# Edits to a nanobody against Dermacoccus 8-oxo-dGTP diphosphatase

The target was an 8-oxo-dGTP diphosphatase from Dermacoccus, possibly a single domain of the full protein.

Target sequence: MTSATPLETCLVLVTRTSDGADEVLLGRKLRGFGRSRVVAPGGKIDAGESAQEAAARELEEETGLRAQTLAPAGVLDFRFSHDALTQDMRAHVFIASDALGAVQDSDEIAGRWVRQDEIPYVEMWPDARHWMPRALAGTLRRALFVYGADGVTLERFEL

The binder was a 119-residue nanobody.

Starting sequence: QVQLVESGGGLVQPGGSLRLSCAASGFTIKYYDTYWVRQAPGKGPEWLSHMEGRSGSTKYTDSVKGRFTISRDNAKNTLYLQMNSLKPDDTAVYYCVAEGGHLVDLYYWGQGTQVTVSS

Backbone model:
């Protein structure tokens, strides 16, 4: 598959340990009409930004949290059918284990702390169950996910 | 190339009806969430109705519930808005919107069609 440069994006897995449980910050995107998928904070990398700068900005914009450090935790490549309503994307994944502040809802996401052993993968994009455990464990390097024409069926992946 | 082309707008008297069409090309409409959005002069966009791509499930904002009906014809790759009991407050440009993307939501807008409700 030959494609243009992928849309460069970032994802932040904000982690904490609370009452002996390891947690990650996830949430739903907000809009007036209904349910969206459960996602981690993240978004587009703007022109002139590094992936790390974008991750810090998106985290603060979406949740109010400020990361003190952002540890690289892998790269995801997404390929889509030419007749899907999307474009190829690359995500730079970061771990933030030391974020400051209290989670605040934004116009885009309502975030909640979720136990890492209770992550609701069925409510997330189908790729998440393959890469997120590896990213949280520090063993993700690079993964490829290939989606079909409906934009939601994961046709193949390479870890 | 992705395109959404609205049609069916026009001038109508209060209490009248119009049916808007949105012809989609470059993608298969039934796979994606779609919306009707209107923008009246001097106001922000108002998201009126939603159709879930997978389920076909529909939702409406309170201002149009019971008067407007979103539907689609998958064979024609076309989204519709049936508008009944039109009021002067319904005067606006009406847009068809499709939601794609993955990590980042991508919204694809048509050019819009003018609806004017006046005596």
């Amino acid at each position: 598959m030959t494609s243009a440069t992928p849309l460069e994006t970032c994802l932040v897995l904000v982690t904490r340990t609370s009452d002996g449980a390891d947690e990650v910050l996830l949430g739903r995107k907000l809009r007036g009409f209904g349910r969206s998928r459960v996602v981690a904070p993240g978004g587009k990398i703007d022109a002139g930004e590094s992936a790390q700068e974008a991750a810090a900005r998106e985290l603060e914009e979406e949740t109010g949290l400020r990361a003190q450090t952002l540890a690289p935790a892998g790269v995801l490549d997404f390929r889509f059918s030419h007749d899907a309503l999307t474009q190829d994307m690359r995500a730079h994944v970061f771990i933030a284990s030391d974020a400051l502040g209290a989670v605040q809802d934004s116009d885009e996401i309502a975030g909640r702390w979720v136990r890492q052993d209770e992550i609701p993968y069925v409510e997330m994009w189908p790729d998440a169950r393959h890469w997120m455990p590896r990213a949280l464990a520090g063993t993700l390097r690079r993964a490829l996910f290939v989606y079909g024409a409906d934009g939601v069926t994961l046709e193949r992946f390479e870890l | 190339q992705v395109q959404l082309v609205e049609s069916g707008g026009g001038l109508v008297q209060p209490g009248g009806s119009l049916r808007l069409s949105c012809a989609a090309s470059g993608f298969t409409i039934k796979y994606y969430d779609t919306y009707w959005v209107r923008q009246a002069p001097g106001k922000g966009p108002e998201w009126l109705s939603h159709m879930e791509g997978r389920s076909g499930s529909t939702k409406y904002t309170d201002s149009v519930k019971g008067r407007f009906t979103i539907s689609r014809d998958n064979a024609k790759n076309t989204l519709y808005l049936q508008m009944n009991s039109l009021k002067p407050d319904d005067t606006a440009v009406y847009y068809c919107v499709a939601e794609g993307g993955h990590l980042v939501d991508l919204y694809y807008w048509g050019q819009g069609t003018q609806v004017t409700v006046s005596s």

The site comprised a largely hydrophobic pocket lined by the target's Leu11, Phe78, Phe80, Met89, Trp125, Asp127 and Tyr147, with loops around Phe33, Leu85 and Asp150 nearby. The binder's CDR3 reached into the pocket, and its CDR1 lay against the Leu85 and Asp150 loops. Residues are numbered sequentially along each chain, without an antibody numbering scheme.

All structures were computed, and the binding outcomes were derived from them rather than measured. Each mutant was built on and compared with the best design so far, called the incumbent.

Mutant 1. The predicted affinity conferred by H102F, in CDR3, trailed that of the incumbent. Phenylalanine kept the histidine's packing against the target's Phe78, Phe80, Met89, Trp125 and Tyr147, but could not hydrogen-bond to Asp127. Contacts with the target's Arg31 and Phe33 also disappeared. The position appeared to need polarity as well as a ring, and the edit was dropped.

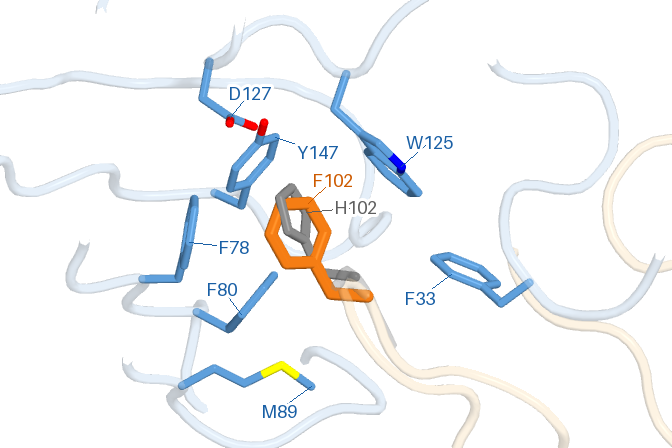
H102F is shown with target Phe78, Phe80, Trp125 and Asp127, with the old side chain gray, the new one orange and target residues blue. Dashes in these pictures mark polar contacts in a single prediction; the description keeps to bonds found in a majority of the models.

Mutant 2. After Y108S, at the end of CDR3, predicted affinity was essentially unchanged. Tyrosine had packed against the target's Leu85, which serine only grazed. This contact seemed dispensable, but the edit offered no gain and was not kept.

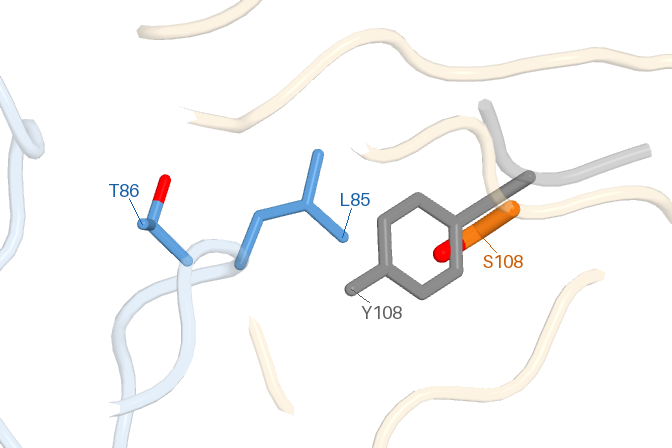
Y108S is shown with target Leu85 and Thr86.

Mutant 3. With H102Q and D105K introduced into CDR3, predicted affinity fell sharply, and no reliable complex was obtained. The edits removed the ring from the pocket and replaced the aspartate paired with the target's Lys29 by a potentially repulsive positive charge. Either could have been responsible, and both were discarded.

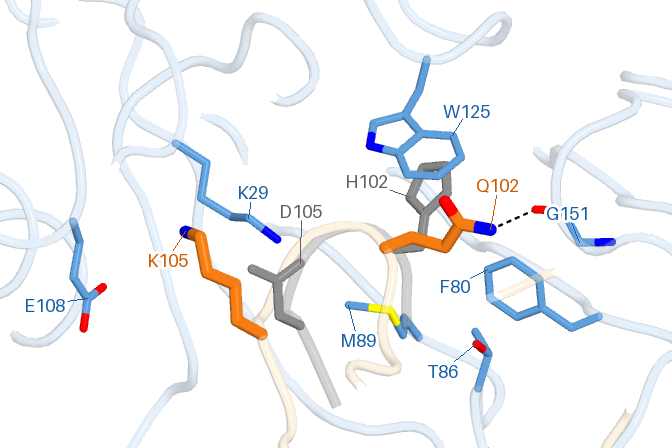
H102Q and D105K are shown with target Lys29, Phe80, Met89 and Trp125.

Mutant 4. Introducing H102R produced a large decline in predicted binding. Arginine formed a salt bridge with the target's Asp127 and a hydrogen bond to Tyr147, but lost the histidine's packing against Phe78 and Met89. Together with mutant 1, this suggested that the pocket favored a compact ring that could also hydrogen-bond. His102 was retained.

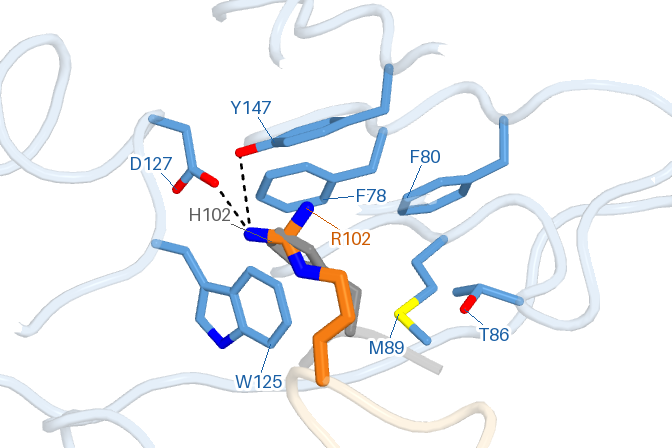
H102R is shown with target Phe78, Met89, Asp127 and Tyr147.

Mutant 5. The modelled affinity conferred by G101D, in CDR3, was below the incumbent's. Glycine had made a backbone hydrogen bond with the target's Leu85, whereas aspartate lost it and only brushed Thr86 and Trp125. An unpaired charge or reduced backbone freedom may have been the cost. The edit was dropped.

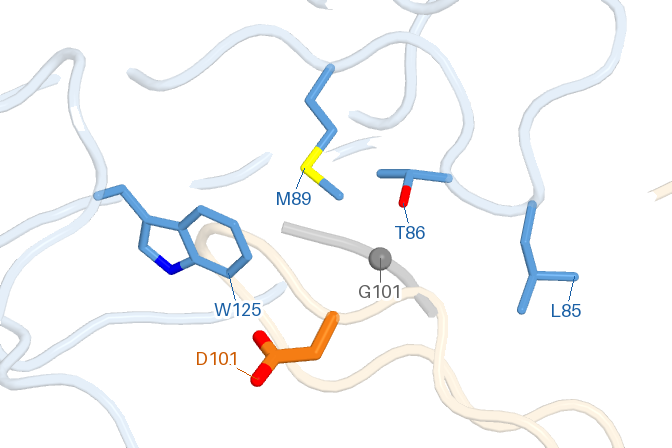
G101D is shown with target Leu85, Thr86 and Trp125.

Mutant 6. After Y31R, in CDR1, predicted affinity was greatly reduced. Tyrosine had lain against the target's Ala149 and Asp150. Arginine kept the Ala149 contact and paired with Asp83, but left Asp150, and the binder's neighboring Tyr32 lost its hydrogen bond to Ala149. The salt bridge apparently could not replace the ring's fit against this loop, and Tyr31 stayed.

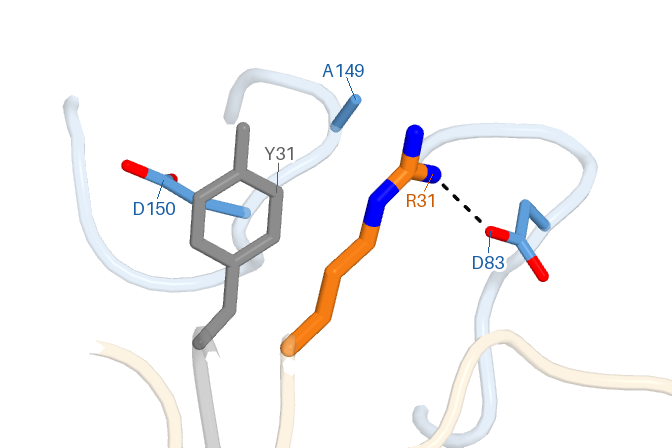
Y31R is shown with target Asp83, Ala149 and Asp150.

Mutant 7. With G101T and H102K introduced into CDR3, predicted affinity dropped steeply, and the binder could not be placed with confidence. The edits put a branched residue beside the target's Leu85 loop and a flexible cation in place of the pocket histidine. Both positions had already resisted change, but their contributions could not be separated here. Neither edit was kept.

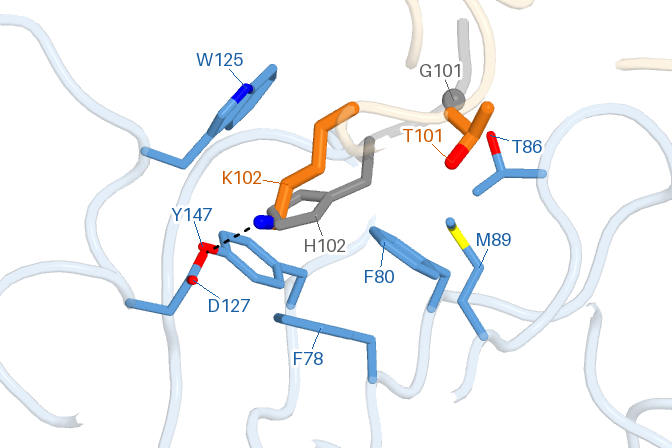
G101T and H102K are shown with target Phe78, Thr86, Trp125 and Asp127.

Mutant 8. Introducing F27Y and T28M into CDR1 improved predicted binding. Tyrosine packed against the target's Leu85 as phenylalanine had, and methionine, like threonine, made only marginal contact with Asp83. The binder's Tyr32 gained a hydrogen bond to the backbone of target Gly151, perhaps through a small shift of CDR1. Neither edit could be credited alone, and both entered the new incumbent.

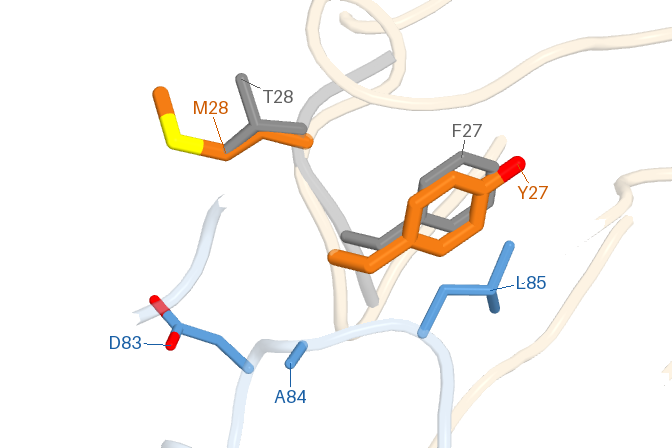
F27Y and T28M are shown with target Asp83, Ala84 and Leu85.

Mutant 9. The predicted affinity conferred by G100T, in CDR3, lay far below the incumbent's. Glycine had scarcely contacted the target's Leu85, while threonine packed against Leu85 and Thr86 and made a backbone hydrogen bond to Thr86. However, the binder's Tyr32 and Gly101 lost hydrogen bonds to target Gly151 and Leu85, respectively. The added bulk may have displaced the loops, and Gly100 was retained.

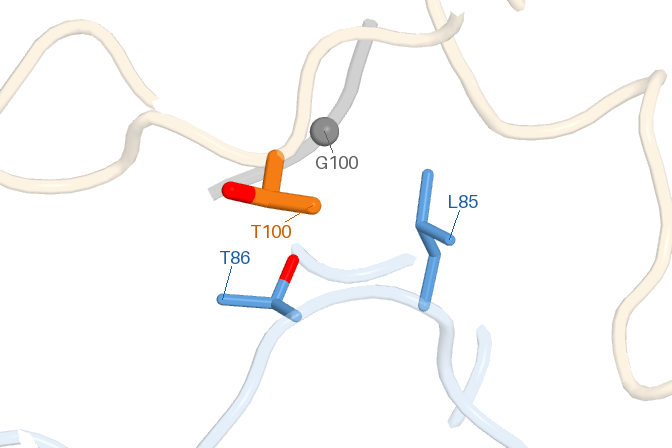
G100T is shown with target Leu85 and Thr86.

Mutant 10. After Y27Q, in CDR1, computed affinity was much reduced. Glutamine still touched the target's Leu85, and it added packing against Asp83 and a hydrogen bond to the Ala84 backbone. These local contacts did not explain the loss, although a ring might cover Leu85 or support CDR1 more effectively. The edit was dropped.

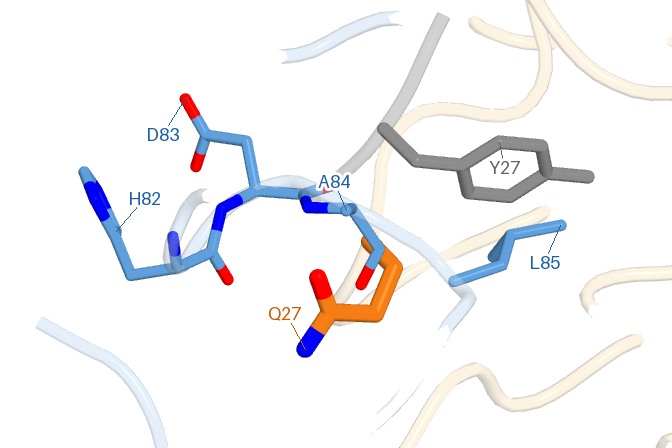
Y27Q is shown with target Asp83, Ala84 and Leu85.

Mutant 11. With Y27R introduced, predicted affinity fell sharply, and no dependable binding arrangement emerged. The edit replaced the CDR1 ring beside the target's hydrophobic Leu85 with a long, charged side chain. The result was consistent with an aromatic preference at this position, and Tyr27 stayed.

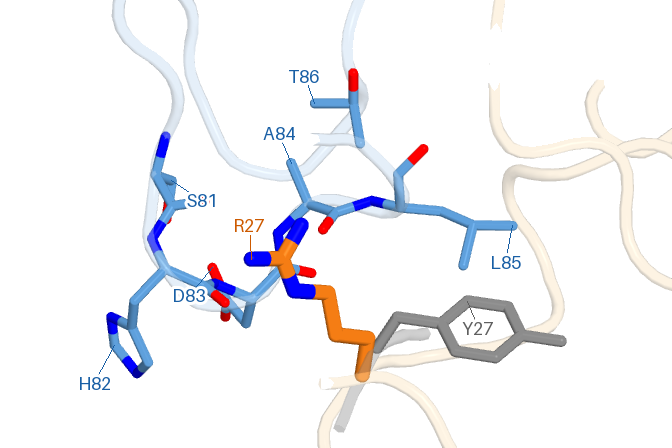
The Y27R mutant is laid onto the earlier design's pose, with target Asp83, Ala84 and Leu85.

Mutant 12. Introducing L103Y into CDR3 improved predicted binding. Tyrosine kept the leucine's contacts with the target's Leu11 and Phe78, exchanged Met89 and Ala91 for Trp125 and Asp127, and hydrogen-bonded to Asp127. A ring with a polar tip appeared to suit this mixed pocket. Elsewhere, the binder's Asp33 paired with target Arg35, and its Tyr32 contacted target Phe33 as other binder residues withdrew. This mutant became the incumbent.

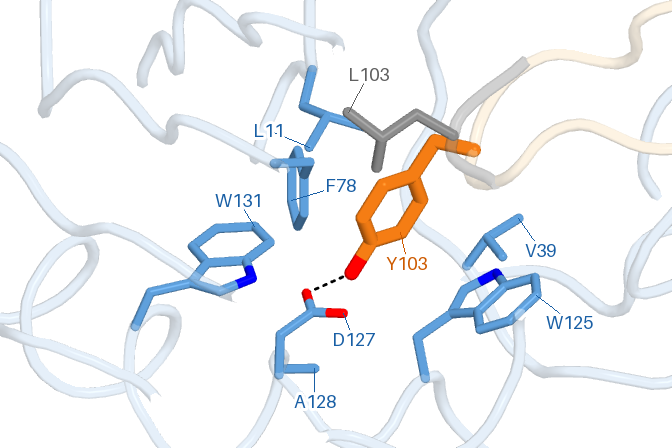
L103Y is shown with target Leu11, Phe78, Trp125 and Asp127.

Mutant 13. The predicted affinity conferred by L106V, in CDR3, exceeded that of the incumbent. Leucine had packed against the target's Thr86, Gln87 and Met89, whereas valine touched only Gln87. The binder's Glu52 gained a salt bridge with target Arg35 and its Tyr32 packed against Gly151, so the smaller residue may have let the nanobody settle differently. The bond from the binder's Gly101 to target Leu85 was lost, suggesting that it was not essential. The edit was carried forward.

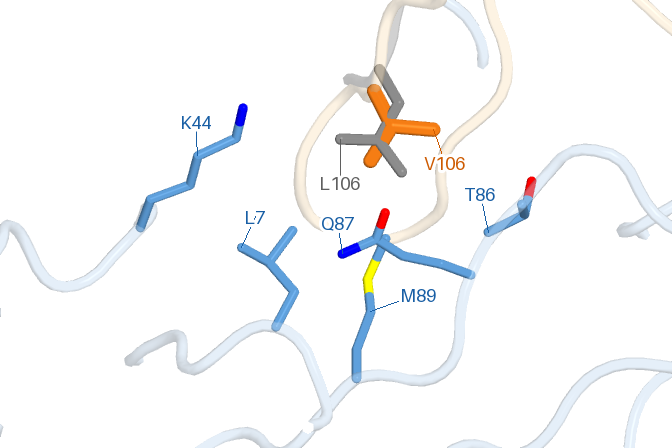
L106V is shown with target Thr86, Gln87 and Met89.

Mutant 14. After Y31K in CDR1 and Y103Q in CDR3, predicted affinity was greatly reduced. Lysine hydrogen-bonded to the backbone of target Ala149 but lost the ring's packing against Ala149 and Asp150. Glutamine preserved the hydrogen bond to target Asp127 but lost contacts with Val39 and Trp131 that Tyr103 made in the incumbent. The binder's Tyr32 also lost its bond to target Leu85. Removal of either ring could have contributed, and both edits were discarded.

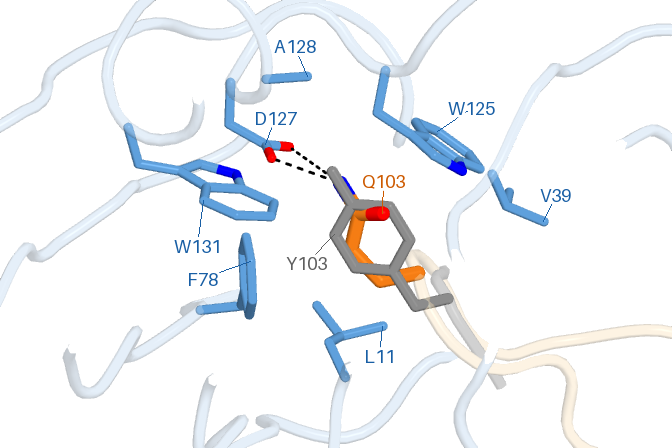
Y103Q is shown with target Leu11, Val39, Asp127 and Trp131.

Mutant 15. With Y108L introduced at the end of CDR3, predicted affinity held about steady. Leucine kept the packing against the target's Leu85 but lacked the hydrogen bonds that tyrosine now made to the Leu85 backbone and Gln87. As in mutant 2, the position appeared tolerant. The incumbent was unchanged.

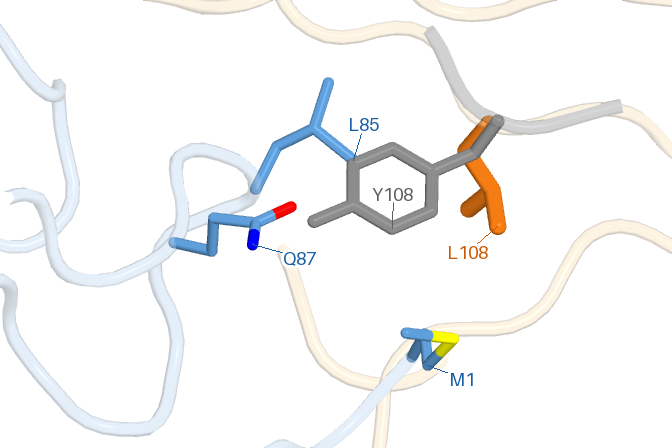
Y108L is shown with target Leu85 and Gln87.

Mutant 16. Introducing H102R and Y103F into CDR3 caused a large decline in predicted binding and left the binder's placement uncertain. The edits removed the histidine ring and the tyrosine hydroxyl, both hydrogen-bond partners of the target's Asp127. H102R had been very unfavorable alone on an earlier design, so the cost of Y103F remained unknown. Neither was kept.

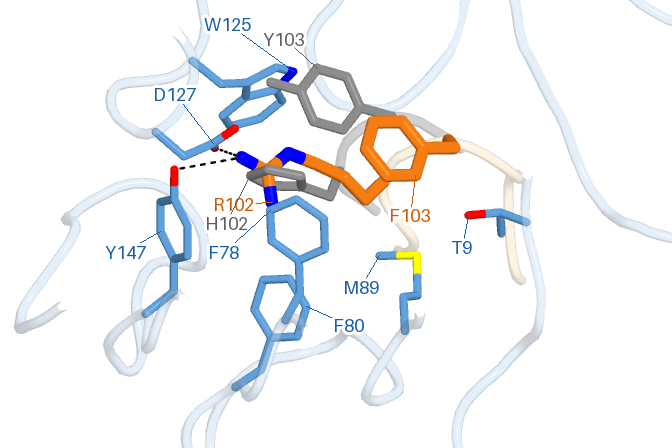
H102R and Y103F are shown with target Phe78, Trp125, Asp127 and Tyr147.

Mutant 17. The predicted affinity conferred by Y32F, in CDR1, trailed that of the incumbent. Phenylalanine still packed against the target's Phe33, Ala84, Leu85 and Gly151, but lost the Asp150 contact and the hydrogen bonds to the Leu85, Ala149 and Gly151 backbones. The hydroxyl thus appeared to help anchor the ring between target loops, and Tyr32 was retained.

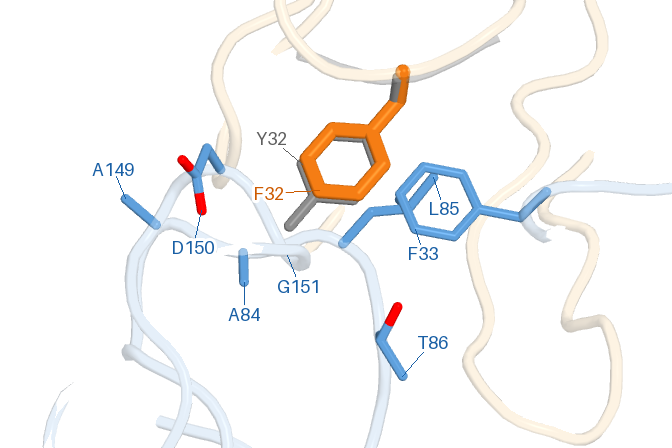
Y32F is shown with target Leu85, Ala149, Asp150 and Gly151.

The best design overall was mutant 13, which carried F27Y, T28M, L103Y and L106V. Its interface was modelled with confidence, and its predicted binding was far better than that of the starting nanobody.

Final sequence: QVQLVESGGGLVQPGGSLRLSCAASGYMIKYYDTYWVRQAPGKGPEWLSHMEGRSGSTKYTDSVKGRFTISRDNAKNTLYLQMNSLKPDDTAVYYCVAEGGHYVDVYYWGQGTQVTVSS

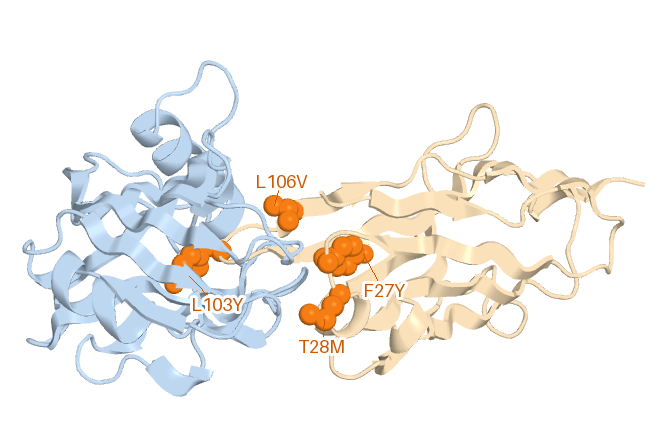
The whole final complex is shown with the target pale blue, the binder pale orange and the side chains that differ from the start as orange spheres.

For this target, the predictions favored polar rings at binder positions 102 and 103: histidine and tyrosine packed into the pocket around target Phe78 and Trp125, and both hydrogen-bonded to Asp127. In CDR1, they favored an aromatic residue at 27 against target Leu85, tyrosine at 31 against Ala149 and Asp150, and tyrosine at 32 with its hydroxyl intact. Acidic binder residues at 33, 52 and 99 paired with target Arg35, Asp105 with Lys29, and the binder's Arg54 with Asp150, although none of these salt bridges was tested in isolation.

Around the CDR3 rings, the predictions favored small side chains, with glycine at 100 and 101 and valine rather than leucine at 106, while position 108 tolerated both serine and leucine. They argued against adding bulk at the glycines, removing the polar groups at 32 and 102, or replacing the rings at 27, 31 and 102 with flexible polar or positively charged side chains, even where these offered a new hydrogen bond or salt bridge.